# Minibinder variants against an Acetobacter lipoprotein carrier protein

A tryptophan on a β-strand, in the company of tyrosines and leucines, marked the site examined on the outer-membrane lipoprotein carrier protein from Acetobacter. All structures and binding outcomes described here came from computation, and none was measured.

Target sequence: MVWSGMLSLAGCAGTKKPSDAGRQVQINRVEQYLRTVHLNAVPFTQLWPDGATGMGQLTYSPGYLYLFYQDPPGTELKARGLHAVYKDGQNGSETSMGLAHNPLGLLMGNPIVLSGAVMVTDVRQQPGVLQISLARAANPSQGLVTLTFADSNNTLSLSDIHVTDERRRTLEVHLLQQG

Starting minibinder, 64 residues: MKKLKLVNIDPFFGPNGIILVYEDEDGKEYHVHIKNGKIVYTDDNPEAEELAEEFIEEHPKYFQ

The predicted pose of the binder on its target:
Amino acid sequence: MVWSGMLSLAGCAGTKKPSDAGRQVQINRVEQYLRTVHLNAVPFTQLWPDGATGMGQLTYSPGYLYLFYQDPPGTELKARGLHAVYKDGQNGSETSMGLAHNPLGLLMGNPIVLSGAVMVTDVRQQPGVLQISLARAANPSQGLVTLTFADSNNTLSLSDIHVTDERRRTLEVHLLQQG
Amino acid sequence: MKKLKLVNIDPFFGPNGIILVYEDEDGKEYHVHIKNGKIVYTDDNPEAEELAEEFIEEHPKYFQ
């Protein structure tokens, strides 16, 4: 019979936590990546927590994030530092928002620092993949940003951004960076 | 009952919704999630829920 019902269903199958020293090496690599990367109009797909999907182009550099949506048309998110404007193409509204309480604000430092106000809550690896999870140190239970990198020849390339709120609802952004 | 103020409007549910962020005098946040003009989640704060219902009535543009 084929169903061994006692299979471990841990979500980290195929990933491992590094040693304490290895963990810090990986944190340093991600920090340096985020301080120096220039993503220019990189195609992405997005899954919102309600199951809606979208796609567009993502631009990121230290202190700057721009999501231009092809679907839904007319929608944009433009952030500089901890201030963002979200334009909803469906109803035409524009919303000024602060990112100090939004997990996306964790990516908006210039320079970004993955210590102090930002807490690294998890580091996971498998061959060719590095994943790091970030929270606000002052309130780590209110949400996470999880970044997934392709890791080839000691070179990181951001592939996924997951934003998870305190109710485990997840916004997922997948970058279509061709390797 | 602590006083609450609206400190942010967040399109986390975009394109179909928004999150209202209310803050009490101690700096604690209470989130109300609105989708399609209806509250779908609160942080169990009745005052925030009442304020969010007023917000929905006063700002129909956010809710098609």

Each variant was built on the best design so far, the current lead, and compared with it. The starting design could not be placed on the target with confidence, so its contacts were unknown.

## F13V

Binder Phe13, a loop residue, was replaced by valine. The variant ranked lower than the starting design. It also lacked a reliable pose, so the loss of a large nonpolar surface was only a possible explanation.

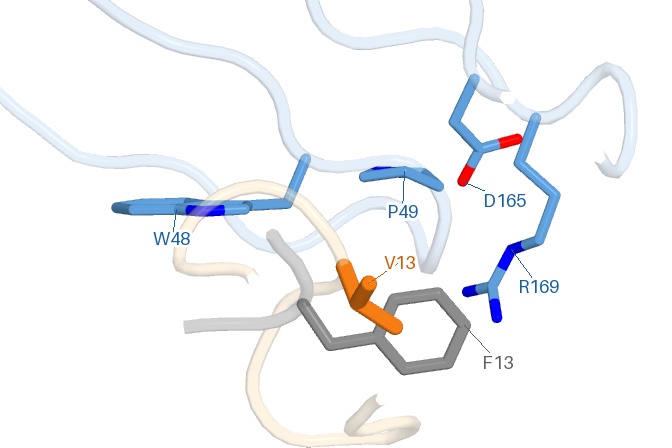
F13V is shown with the old side chain in gray, the new one in orange, and target Trp48, Pro49, Asp165 and Arg169 in blue. The close-ups each come from a single predicted structure, whose polar contacts are dashed; the text counts only contacts that most of the models share.

## F13D

The same phenylalanine was exchanged for a small, charged aspartate. Predicted binding was reduced. No contacts could be assigned, but the result was compatible with a preference for hydrophobic bulk.

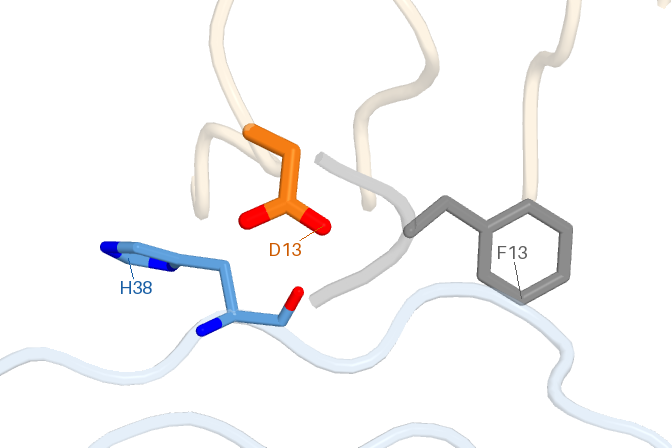
F13D is shown with target His38, the old binder overlaid on the new pose.

## N8H

Histidine replaced Asn8 in the binder's first strand. Predicted affinity decreased. The binding mode stayed uncertain, although a ring may have fitted less well than the compact amide.

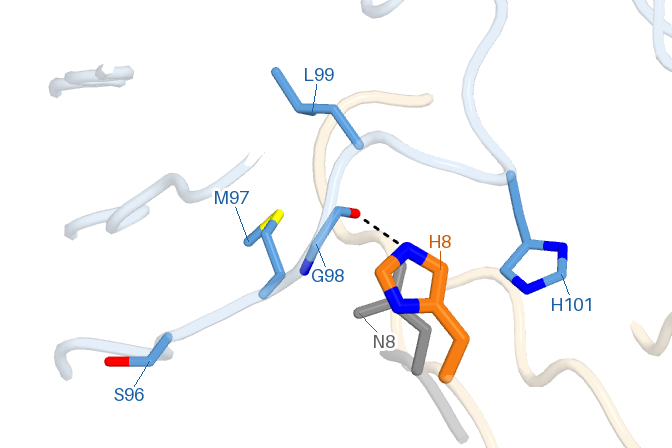
N8H is shown with target Ser96 through Leu99 and His101.

## D10F

Binder Asp10, on the same strand, became phenylalanine. This variant ranked lower and had no dependable placement. One possibility was that the carboxylate supplied a polar interaction unavailable to a phenyl ring.

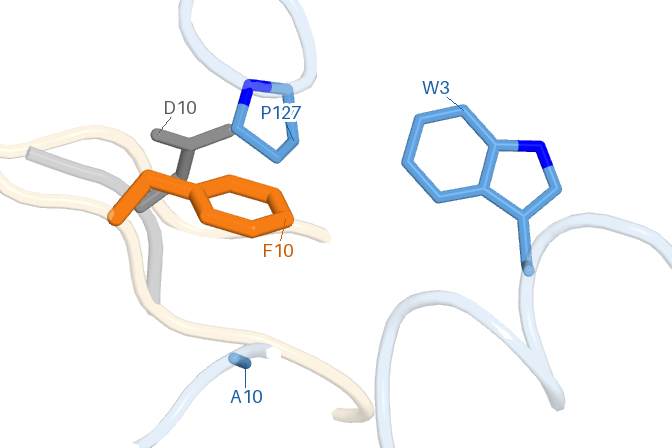
D10F is shown with target Trp3, Ala10 and Pro127, the old binder overlaid on the new pose.

## N8V

Binder Asn8 was changed to valine, a residue common in strands. Predicted binding was reduced, and the pose remained unresolved. Taken with N8H, this suggested that the amide's shape and hydrogen bonding mattered more than strand propensity.

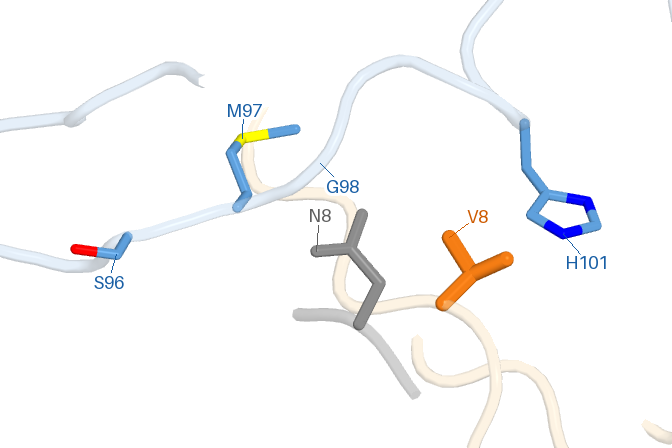
N8V is shown with target Ser96, Met97, Gly98 and His101.

## D10E

Glutamate lengthened binder Asp10 by one methylene while preserving its charge. Predicted affinity decreased. No trustworthy contacts emerged, but negative charge alone appeared insufficient here.

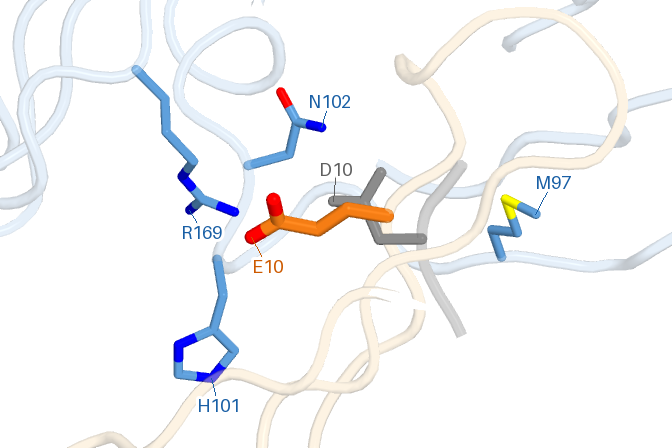
D10E is shown with target Met97, His101, Asn102 and Arg169.

## Q64Y

The binder's C-terminal Gln64 was replaced by tyrosine. Predicted binding was essentially unchanged, and the placement was still uncertain. The starting design remained the current lead.

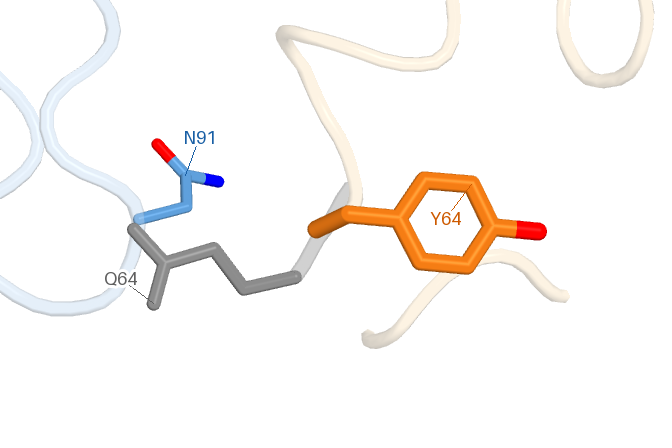
Q64Y is shown with target Asn91, the old binder overlaid on the new pose.

## F13E

Glutamate was substituted for binder Phe13. The variant ranked lower, again without a reliable pose. Valine and both acids had now fallen short, suggesting that the ring's size or aromatic character was useful.

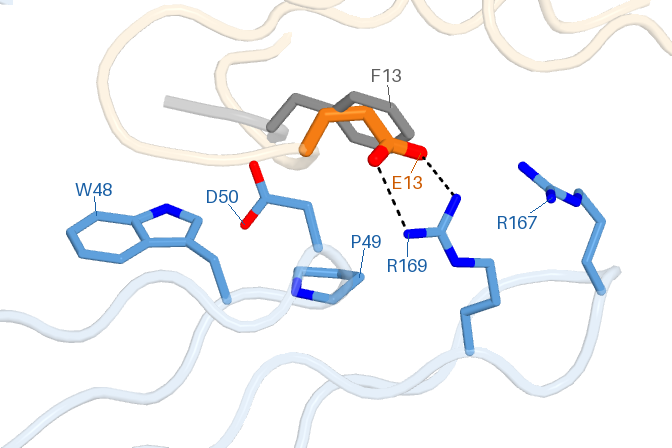
F13E is shown with target Trp48, Pro49, Asp50, Arg167 and Arg169.

## I9F

Ile9, in the binder's first strand, became phenylalanine. Predicted affinity decreased. The rigid ring may have been harder to accommodate, but the model was too uncertain to show this.

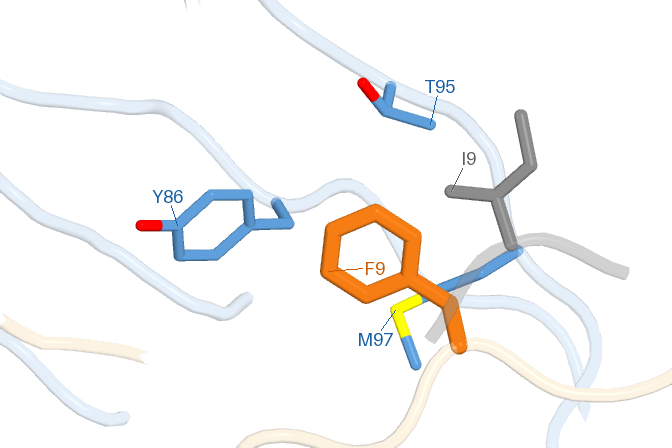
I9F is shown with target Tyr86, Thr95 and Met97.

## N8W/K35H

Binder Asn8 became tryptophan, while Lys35 in the third strand became histidine. The double mutant ranked lower and gave no credible pose. The result agreed with the other Asn8 replacements, although neither mutation could be blamed individually.

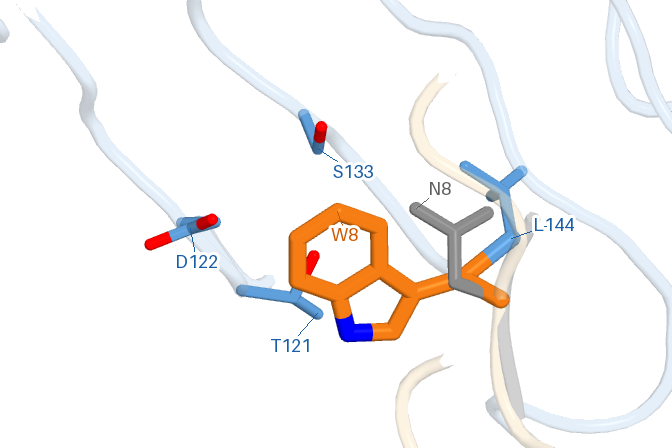
N8W is shown with target Thr121, Asp122, Ser133 and Leu144, the old binder overlaid on the new pose.

## Q64H

Histidine replaced the binder's terminal Gln64, whose contacts were unknown. Predicted binding was greatly improved, and this variant became the current lead. The binder could now be placed on the target, yet His64 made no persistent contact with it, so the contacts did not explain the gain.

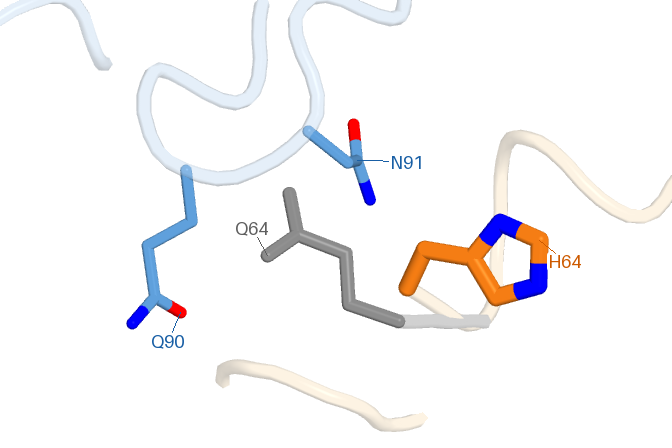
Q64H is shown with target Gln90 and Asn91.

## D10M

In the current lead, binder Asp10 rested against target Met97 and hydrogen-bonded to target Asn102. When it was changed to methionine, predicted affinity decreased sharply and the pose became uncertain again. Loss of the hydrogen bond was a plausible cause. Together with D10F and D10E, this pointed to a need for a short polar side chain with the right reach.

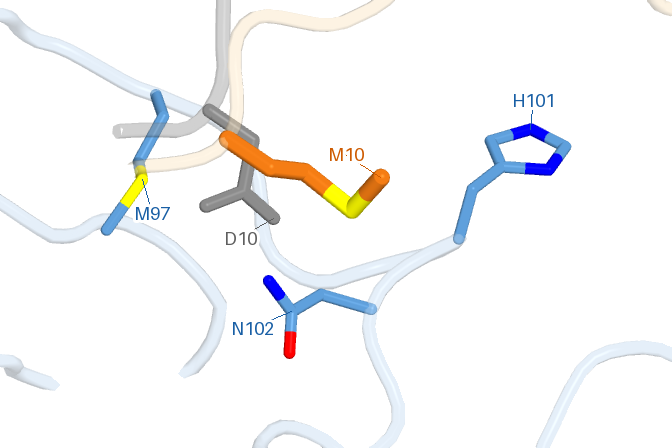
D10M is shown with target Met97, His101 and Asn102.

## V21Y

Binder Val21, in the second strand, touched His101 on a target helix and was replaced by tyrosine. The variant ranked far higher and became the current lead, carrying V21Y/Q64H.

Tyr21 also lay against target His101, and binder Asn8 gained a hydrogen bond to that histidine. Meanwhile, binder Pro11 lost its contact with target Met97, and binder His33 its hydrogen bond to target Arg169. The broad aromatic ring probably covered the imidazole better than valine had, and the fuller engagement of His101 may have outweighed those losses.

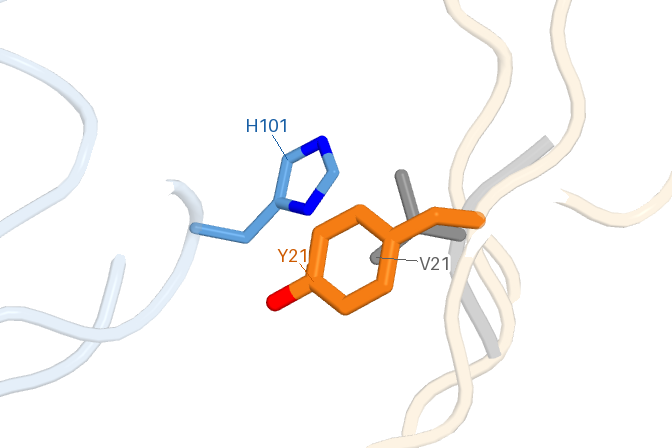
V21Y is shown with target His101.

## H31R

Arginine replaced binder His31, a third-strand residue that lay against target Glu166 and hydrogen-bonded to it. Predicted binding was strongly reduced.

Arg31 stayed in contact with Glu166 and formed a salt bridge with it. However, binder His33 no longer packed against that glutamate, nor binder Asn8 against target His101. The longer side chain may have disturbed the surrounding fit by more than the charge pair could repay.

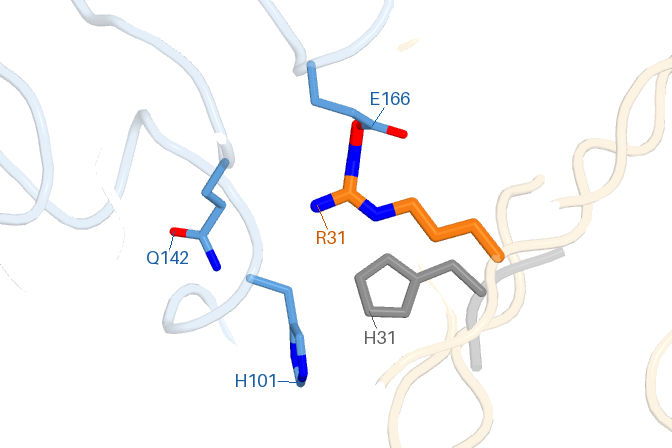
H31R is shown with target His101, Gln142 and Glu166.

## E29H

Binder Glu29, also in the third strand, made both a close contact and a hydrogen bond with target His101. With histidine in its place, the variant ranked far lower.

His29 instead hydrogen-bonded to target Glu166 and made a backbone hydrogen bond with target Arg167. That arginine also gained a contact with binder His31 and a salt bridge with binder Asp43, while binder Pro11 again touched target Met97. Binder Asn8, however, lost its packing against target Gly98 and its hydrogen bonds to the Gly98 backbone and His101. The binder appeared to have shifted toward the Glu166–Arg167 loop at the expense of more valuable interactions around His101.

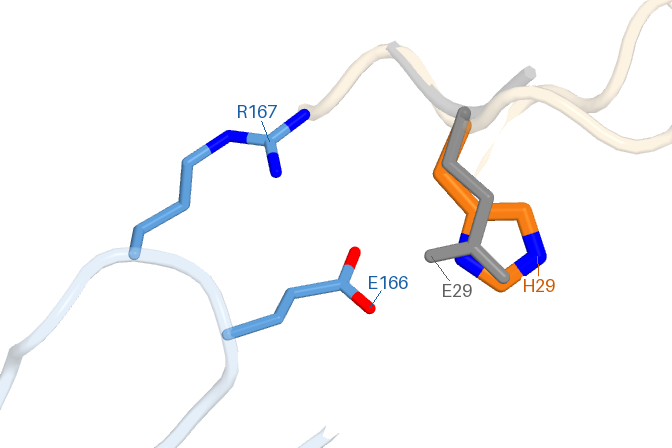
E29H is shown with target Glu166 and Arg167, the old binder overlaid on the new pose.

## K61M

Binder Lys61, in a loop near the C-terminus, leaned on target Ser93 and was changed to methionine. Predicted affinity stayed about the same, and the mutation was not retained. Met61 made a backbone hydrogen bond with target Asn91 in place of the Ser93 contact, apparently an even exchange.

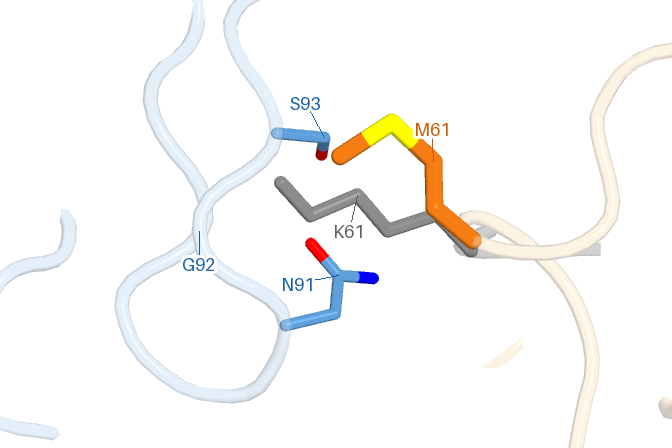
K61M is shown with target Asn91, Gly92 and Ser93.

## I9M/G17S

Binder Ile9, which contacted target Thr95, became methionine, and binder Gly17, a second-strand residue with no lasting target contact, became serine. Predicted affinity increased, and both mutations were carried forward.

Met9 still rested on Thr95, and Ser17 found no regular partner on the target, so the contacts offered no clear explanation. Flexible methionine may have fitted better than branched isoleucine or rigid phenylalanine, or serine may have steadied the strand. Neither mutation was tested alone.

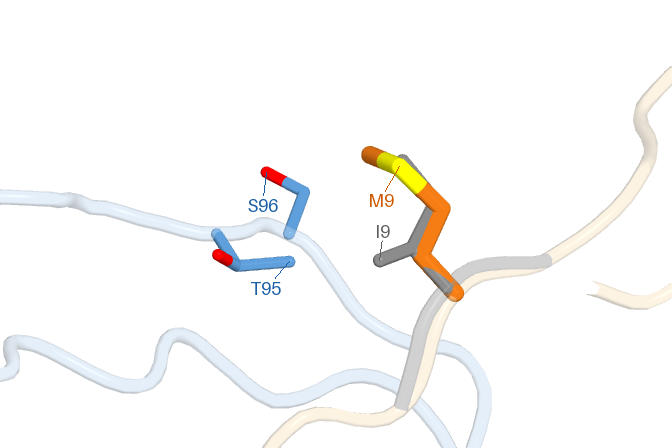
I9M is shown with target Thr95 and Ser96.

## The final design and the target's preferences

The best design overall carried I9M/G17S/V21Y/Q64H. It ranked far higher than the starting design, and its interface was predicted with confidence.

Final sequence: MKKLKLVNMDPFFGPNSIILYYEDEDGKEYHVHIKNGKIVYTDDNPEAEELAEEFIEEHPKYFH

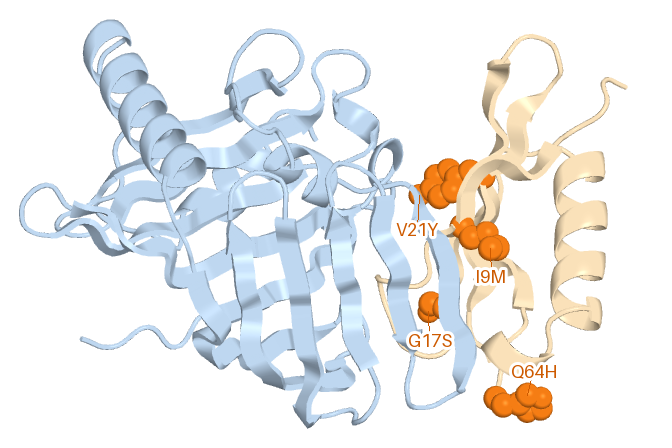
The final complex is shown with the target in pale blue, the binder in pale orange, and side chains that differ from the start as orange spheres.

The predictions favored an aromatic binder loop against the target's hydrophobic surface. Binder Phe12 contacted target Leu67, Leu77, Tyr86, Met97, Leu104 and Leu171 and made a backbone hydrogen bond with Trp48. Binder Phe13 lay against target Asn102, Val163, Asp165 and Leu171. On either side, binder Pro11 met target Tyr86 and Thr95, and binder Pro15 met target Trp48 and Ala52. Of these four positions, only Phe13 was varied.

Around target His101, the models favored an aromatic ring at binder position 21, with binder Asn8 and Glu29 supplying hydrogen bonds and the short Asp10 reaching target Asn102. At the target's Glu166–Arg167 loop, binder His31 and His33 hydrogen-bonded to the glutamate, while His33 and Tyr41 lay against the arginine. Binder Met9 and Tyr62 engaged target Thr95. Met9 was favored only as a pair with Ser17, and His64 for reasons the contacts did not reveal.

The predictions argued against smaller or acidic residues at binder position 13, longer or nonpolar ones at 10, rings or valine at 8, and phenylalanine at 9, although most of those comparisons lacked a reliable pose. They also disfavored H31R and E29H, in which a new salt bridge came at the cost of contacts with target His101.